Substitutions in a nanobody against a universal stress protein

The target was a universal stress protein from Hyphomicrobiales, or possibly one domain of it: MAGGKRLLCCVNGSAHAVRAVELACRLGPALGLGLTFLVVNHLRSASGFPPIRALQPEEAKEILDTAVRYARTHGIHDVGAEALEAADVAACVLDYARTRDIEHIVVGTGNPPFIGRLLIGSVSEAIVSGAHCPVTVAR

The starting binder was a nanobody: QVQLQESGGGLVQPGGSLRLSCAASGDVSSILFVGWYRQSPGKQRELVATIGAGGYTFHVYSVKGRFTISRENAKNAWYLQMNSLKPEDTGVYYCHADLEDGSDSWGQGTQVTVSS

The predicted pose of the binder on its target:
């Protein structure tokens, strides 16, 4: 049995995540793949302090719930969601994709506000470079 | 090219409501997604909410439950319904569109002032 027939859509709280979610919801069905939405909450370490999350747990959950609700409203019922925490976001995504036999990854550009949409951020670039499967950058 | 025009800003008391409008003209079919941003004096412009051509919406956590982005395709217009306004929401609100060719467009901004 091959691993799961799934498309992984990486989402965050940026304006460009809109493109990734909408594109994943078109690509998944077109490729015959179920969808998994993934948020990797970046953990930043400071000496002498507990790690600091980039997102509150409620924010990560809301991002995923909104994406899942959108997918279901558009007739996609084979949809799941995963929230992970990691210091190295790209490595986390790549490890998740490999261990779950993900067949396609969709990411946004990963840019902060006011950075052009045609530029690719370092996390998205690392995912493109390291992925075992096709990657679509939604711009 | 796309031109954006905001309207609907004003002075309102805390707890009040405003509805911002963004009207687009020009090559509107090239719009991939629209966002509302705001800028307080002395601060950087920050995202408030976005809506995609497919209808997916995202609202930043600080406005969730209070603000709602929407669109009216027949009028090439986007809206930001702002309820339960707080003094912290004061600022200039900008409509922003990202286009198919990778370019973007900003409106001129509309002032929202929340004060007692």
């Amino acid at each position: 049995m091959a691993g799961g027939k799934r498309l992984l859509c990486c989402v965050n709280g940026s304006a460009h995540a809109v493109r990734a979610v909408e594109l994943a919801c078109r690509l998944g069905p077109a490729l015959g793949l179920g969808l998994t939405f993934l948020v990797v909450n970046h953990l930043r370490s400071a000496s002498g302090f507990p790690p600091i999350r980039a997102l509150q747990p409620e924010e990560a959950k809301e991002i995923l719930d909104t994406a899942v609700r959108y997918a279901r409203t558009h007739g996609i019922h084979d949809v799941g969601a995963e929230a992970l925490e990691a210091a190295d976001v790209a490595a986390c995504v790549l490890d998740y994709a490999r261990t779950r036999d993900i067949e396609h990854i969709v990411v946004g550009t990963g840019n902060p506000p006011f950075i052009g949409r045609l530029l690719i951020g370092s996390v998205s670039e690392a995912i493109v470079s390291g992925a075992h499967c096709p990657v679509t950058v939604a711009r | 090219q796309v031109q954006l025009q905001e309207s609907g800003g004003g002075l309102v008391q805390p707890g009040g409501s405003l509805r911002l409008s963004c009207a687009a003209s020009g090559d509107v079919s090239s719009i991939l997604f629209v966002g509302w941003y705001r800028q307080s004096p002395g601060k950087q412009r920050e995202l408030v909410a976005t809506i995609g051509a497919g209808g997916y919406t995202f609202h930043v956590y600080s406005v969730k439950g209070r603000f709602t982005i929407s669109r009216e395709n027949a009028k090439n217009a986007w809206y930001l319904q702002m309820n339960s306004l707080k003094p912290e929401d004061t600022g200039v609100y900008y409509c922003h569109a990202d286009l198919e060719d990778g370019s973007d467009s900003w409106g001129q901004g509309t002032q929202v002032t929340v004060s007692s």

The site consisted of neighbouring target helices and nearby loops. The nanobody's CDR1 lay near target Ala15 and Arg19, CDR2 covered the surface around target Glu22 and Tyr70, and CDR3 reached target Arg117. Residues are numbered sequentially along each chain, rather than by an antibody scheme.

All structures and effects on binding described here were computed, and none was measured. Each step was compared with the parent sequence, meaning the best design up to that point.

Step 1. L32I replaced the CDR1 leucine that rested against target Arg19. The variant was predicted to bind worse. Ile32 still touched that arginine, but the binder's Arg45 and Trp106 lost contact with target Phe114. Isoleucine branches closer to the backbone, which may have shifted how the nanobody sat. The parent sequence was kept.

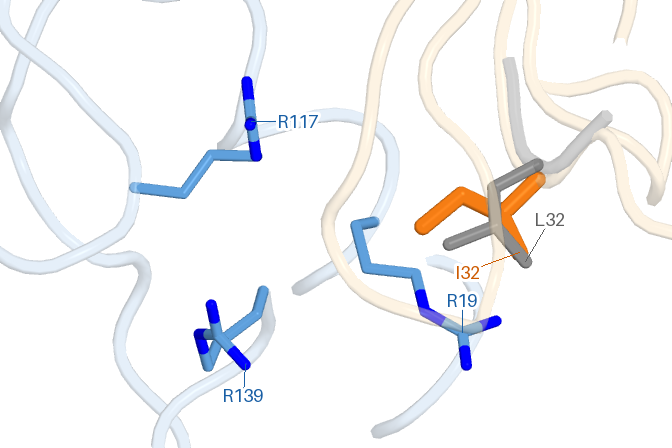
L32I near target Arg19, Arg117 and Arg139, with the old side chain in gray, the new one in orange and target residues in blue. Only one of the repeated predictions is pictured each time, with dashes for its possible hydrogen bonds; the description keeps to bonds found in a majority of the models.

Step 2. Y56W enlarged a CDR2 residue that lay against target Val18, Val21, Glu22, Thr66, Ala67 and Tyr70, and whose backbone hydrogen-bonded to Glu22. Predicted binding was far worse, and the substitution was dropped. No reliable complex emerged, suggesting that tryptophan's double ring did not fit the space between these helices.

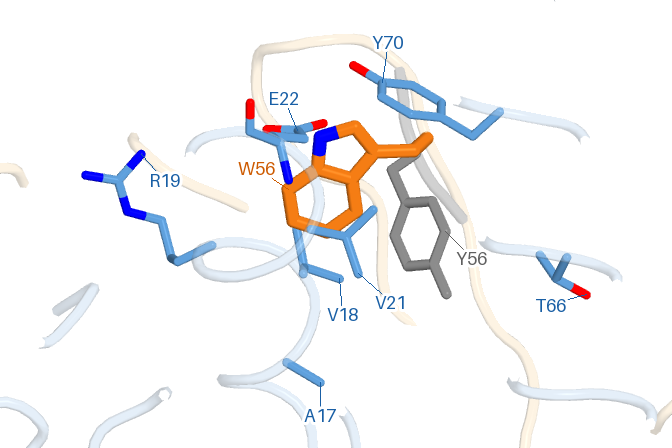
Y56W laid onto the parent's pose, near target Val18, Val21, Glu22, Thr66 and Tyr70.

Step 3. A53H and G54E were made together in CDR2. Both original residues formed backbone hydrogen bonds to target Glu22, and Gly54 formed another to target Tyr70. The pair was predicted to bind better and entered the parent sequence. His53 only grazed the target, whereas Glu54 kept the bond to Glu22 and added a salt bridge to target Arg26. Elsewhere, binder Thr50 reached target Val18, and binder Glu100 made a backbone hydrogen bond with target Arg139. The new charge pair was a plausible cause, but neither substitution was tested alone.

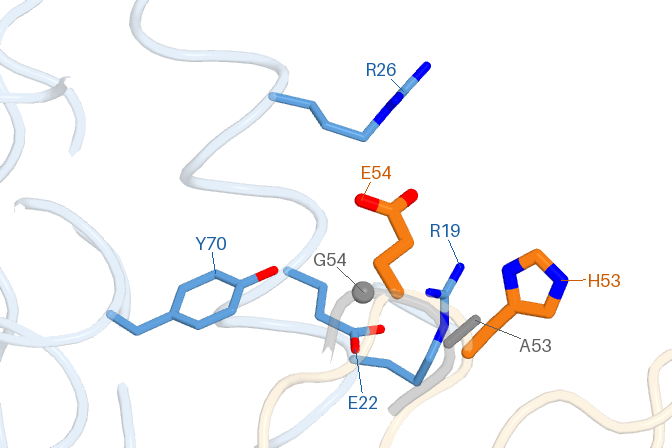
A53H and G54E near target Arg19, Glu22, Arg26 and Tyr70.

Step 4. Y56F removed the hydroxyl from the binder's Tyr56, which in this parent also hydrogen-bonded to the backbone of target Ala67. The variant was predicted to bind worse, so tyrosine stayed. Phe56 kept the same neighbours and lost only that bond, which implied that the hydroxyl helped anchor the ring.

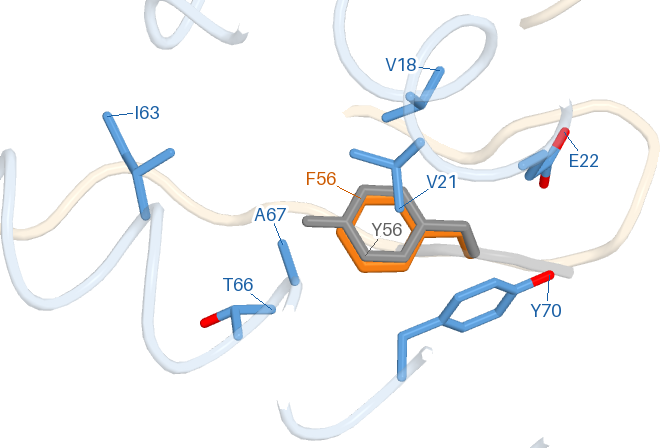
Y56F among target Val18, Val21, Glu22, Thr66, Ala67 and Tyr70.

Step 5. G102E put an acidic side chain on a CDR3 glycine that lay just within reach of target Arg139. Binding was predicted to be worse, and the parent sequence stood. Glu102 merely brushed target Arg117, Leu118 and Arg139, while binder Thr50 lost contact with target Val18. Nearby positive charges were apparently of little use without a salt bridge.

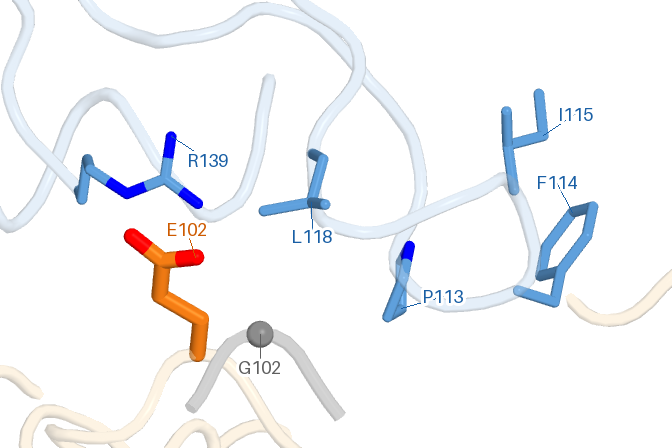
G102E near target Pro113, Phe114, Leu118 and Arg139.

Step 6. Y56N exchanged the binder ring lying between target Val18, Val21 and Tyr70 for a small amide. This variant was predicted to bind far worse and was discarded. It had no dependable pose, probably because asparagine could not cover the largely nonpolar surface beneath the ring.

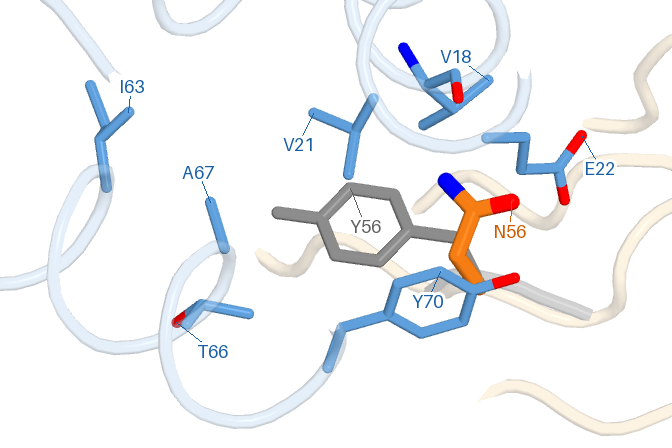
Y56N laid onto the parent's pose, near target Val18, Val21, Ala67 and Tyr70.

Step 7. G52Y added a large ring to a CDR2 glycine that made only faint contact with target Val18 and Glu22. The prediction was for far worse binding, and glycine was retained. The nanobody could not be placed with confidence. A glycine with few contacts may still mark a point where the chains pass too closely for a side chain.

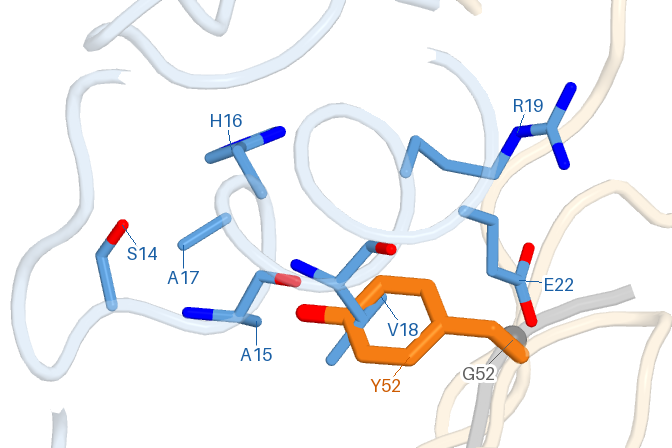
G52Y laid onto the parent's pose, near target Ala15, Val18, Arg19 and Glu22.

Step 8. L32N and E54I were combined. Binder Leu32 now rested on target Arg139, while binder Glu54 bonded to target Glu22 and Arg26. The double variant was predicted to bind far worse and was set aside. Asn32 scarcely reached target Arg117 and Arg139. Ile54 touched target Glu22 and Tyr70, but lacked the salt bridge and the backbone hydrogen bond. Losses at either position could have been responsible.

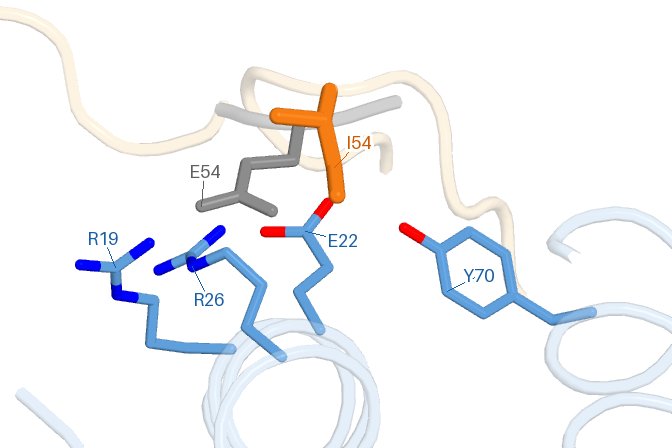
E54I near target Arg19, Glu22, Arg26 and Tyr70.

Step 9. F33L trimmed a CDR1 ring that sat against target Ala15, His16 and Arg19. The variant was predicted to bind better and became the parent sequence. Leu33 traded target His16 for Val18. In CDR3, Gly102 gained a backbone hydrogen bond and Asp104 a salt bridge, both with target Arg117. The smaller hydrophobic side chain may have fitted the helix more closely and let CDR3 settle.

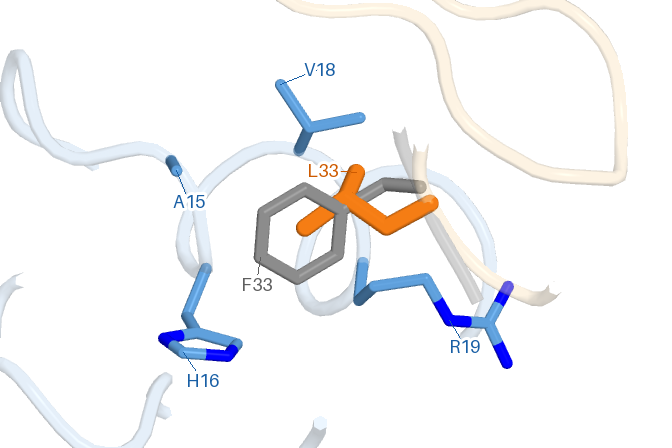
F33L against target Ala15, His16, Val18 and Arg19.

Step 10. G52K placed a long, positive side chain at the binder glycine beside target Val18 and Glu22. Binding was predicted to be far worse, leaving the parent sequence unchanged. Again no trustworthy complex formed. Lysine might have paired with the glutamate, but lack of room probably outweighed any attraction.

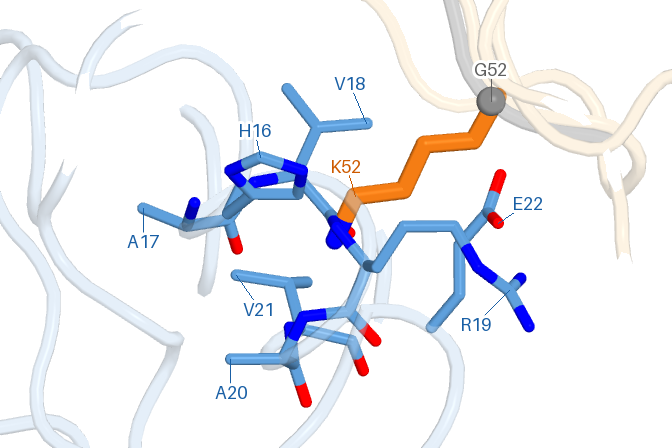
G52K laid onto the parent's pose, near target Val18, Arg19 and Glu22.

Step 11. L32F introduced a ring where binder Leu32 now only skimmed target Arg19 and Arg139. The variant was predicted to bind far worse and was rejected. Phe32 pressed against both arginines and binder Leu47 reached target Ser14, while binder Leu99 lost a backbone hydrogen bond with target Arg139. These contacts did not readily explain so large a drop.

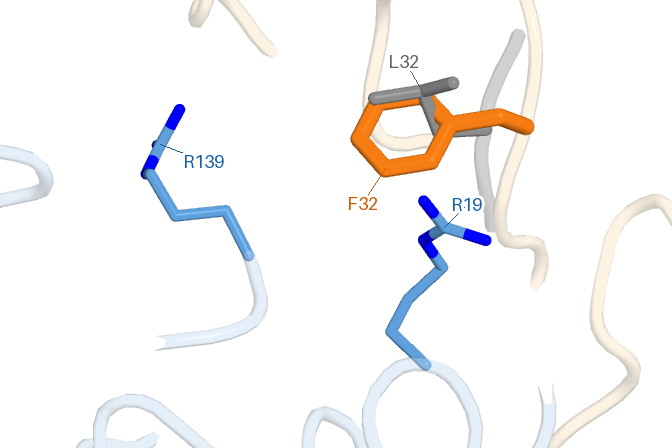
L32F beside target Arg19 and Arg139.

Step 12. G52V and S103Y enlarged two lightly engaged binder residues, Gly52 near target Val18 and Glu22, and Ser103 of CDR3 near target Arg117. Together they were predicted to bind far worse, and neither was kept. No convincing pose was found. Crowding at position 52 would fit the earlier steps, though the effect of Tyr103 could not be separated.

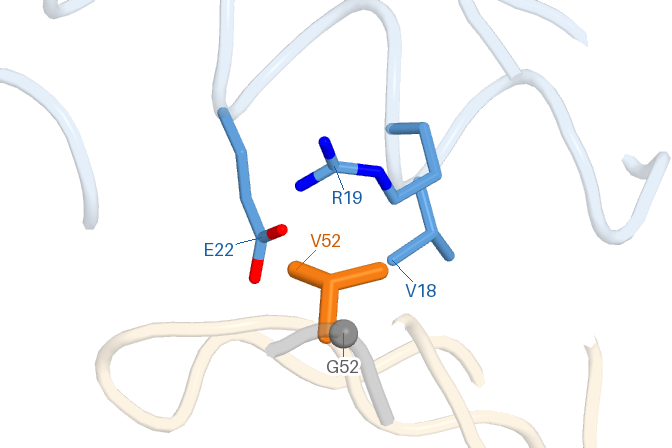
G52V laid onto the parent's pose, near target Val18, Arg19 and Glu22.

Step 13. L33I changed the branching of the binder leucine that contacted target Ala15, Val18 and Arg19. Predicted binding was worse, so leucine remained. Ile33 exchanged target Ala15 for His16, CDR3 rearranged its contacts with target Arg117 and Arg139, and binder Glu54 came close to the like-charged target Glu22. Shape seemed to matter here as well as size.

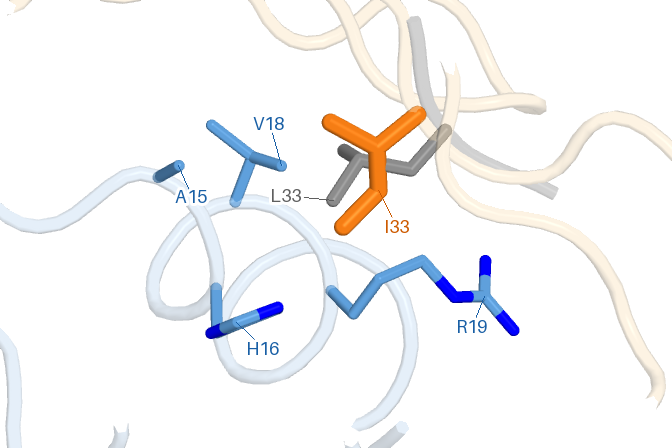
L33I against target Ala15, His16, Val18 and Arg19.

Step 14. G52N and F58T altered two CDR2 residues, the glycine by target Val18 and Glu22 and a phenylalanine resting on target Gly13 and Ile63. The pair was predicted to bind far worse and was abandoned. Its placement on the target was unreliable. Crowding by Asn52, loss of the ring or both could have been the cause.

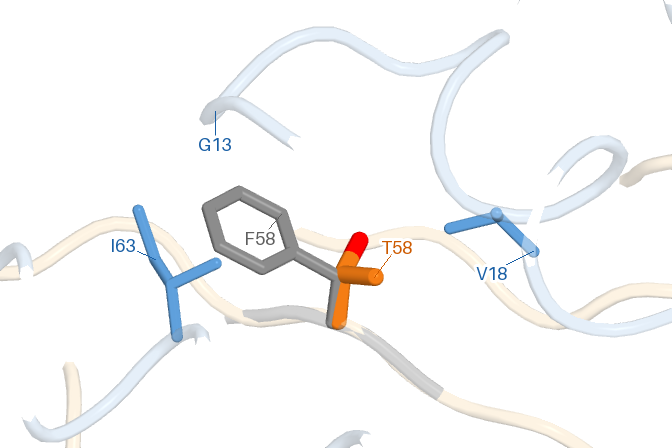
F58T laid onto the parent's pose, near target Gly13, Val18 and Ile63.

Step 15. G55R and G102L replaced binder glycines that made backbone hydrogen bonds with target Glu22 and Arg117, respectively. The variant was predicted to bind about as well as the parent sequence, which was retained. Both bonds survived. Leu102 gained contact with target Arg139, while binder Glu100 lost its backbone bond to that residue. These positions appeared to have room for side chains, though opposing effects could have cancelled.

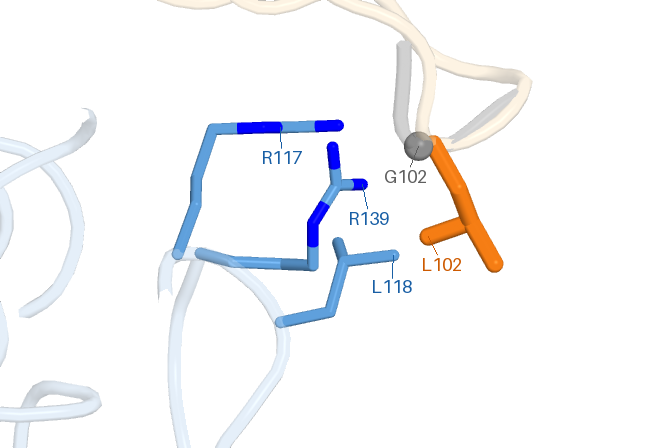
G102L near target Arg117, Leu118 and Arg139.

Step 16. D104E lengthened a CDR3 aspartate that formed a salt bridge with target Arg117. Predicted binding was essentially unchanged, and the substitution was not adopted. Glu104 lost the bridge and only brushed target Pro113 and Phe114. Hydrogen bonds from binder Asp98 to target His16 and from binder Gly102 to target Arg117 also disappeared, suggesting that these contacts contributed little overall.

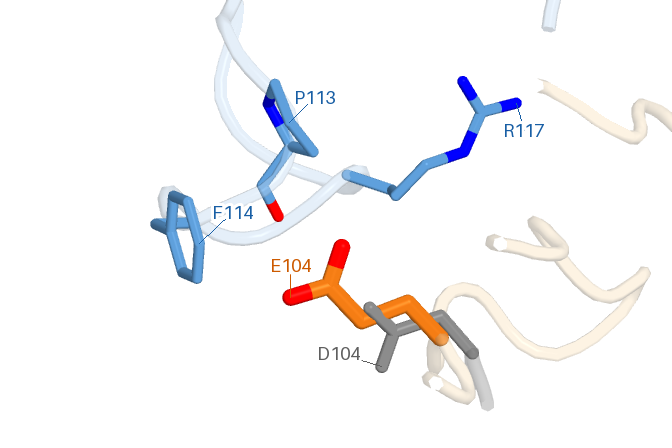
D104E near target Pro113, Phe114 and Arg117.

Step 17. D98S removed a CDR3 charge that hydrogen-bonded to target His16 and paired with target Arg117. The variant was predicted to bind about the same, so the parent sequence stayed. Ser98 hardly touched the histidine, binder Asp104 also lost its salt bridge, and binder Leu47 gained contact with target Ser14. Competition from water may have made the bridges to Arg117 worth little.

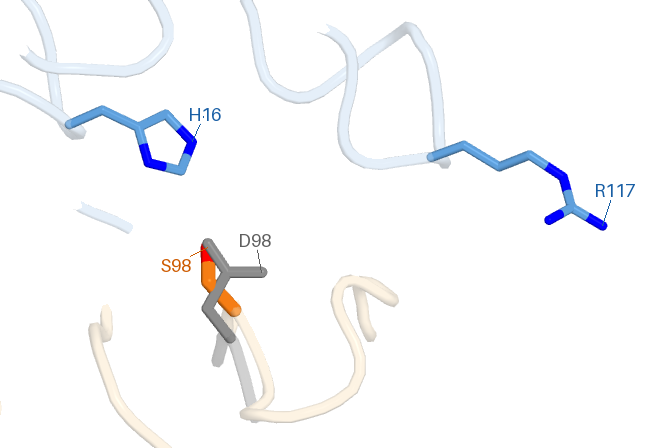
D98S near target His16 and Arg117.

Step 18. T50A shortened a CDR2 threonine that lay against target Ala15. This variant was predicted to bind better and became the parent sequence. Ala50 kept the contact, and binder Leu47 reached target Ser14. A small nonpolar side chain probably suited the close approach to the helix, although the added Leu47 contact had also appeared in variants that did not improve.

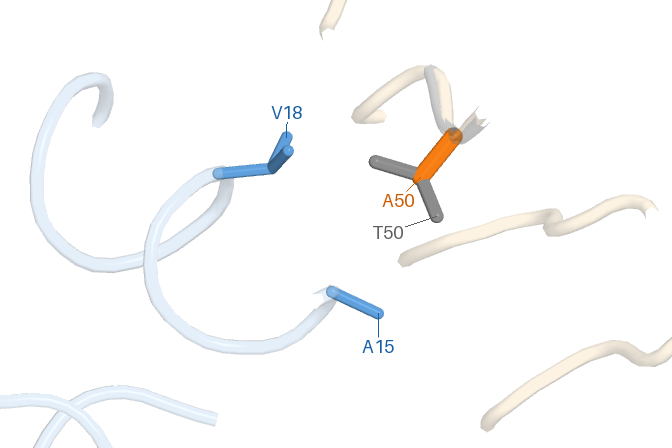
T50A beside target Ala15 and Val18.

The best design carried F33L, T50A, A53H and G54E. It was predicted to bind far better than the starting nanobody, with a confidently modelled interface: QVQLQESGGGLVQPGGSLRLSCAASGDVSSILLVGWYRQSPGKQRELVAAIGHEGYTFHVYSVKGRFTISRENAKNAWYLQMNSLKPEDTGVYYCHADLEDGSDSWGQGTQVTVSS

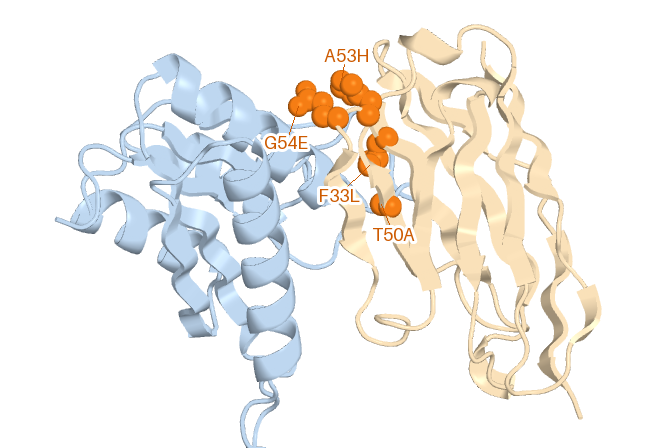
The final complex, with the target in pale blue, the binder in pale orange and side chains that differ from the start as orange spheres.

For this target, the predictions favored an interface built around CDR2. Binder position 56 needed tyrosine, with its ring among target Val18, Val21 and Tyr70 and its hydroxyl bonded to the backbone of Ala67. Position 52 was best left as glycine, since every variant with a side chain there lost its pose. Glu54, introduced together with His53, paired with target Arg26, and the backbone at binder positions 54 to 56 held target Glu22.

Against the target helix carrying Ala15 and Arg19, the predictions favored modest nonpolar side chains: leucine at binder positions 32 and 33, and alanine at 50. Rings and isoleucine were best avoided at the first two. Salt bridges from CDR3 to target Arg117 appeared dispensable, and an extra acid at binder position 102 was unfavorable. Close fit along the helices seemed to count for more than added bulk or charge near the target's loops.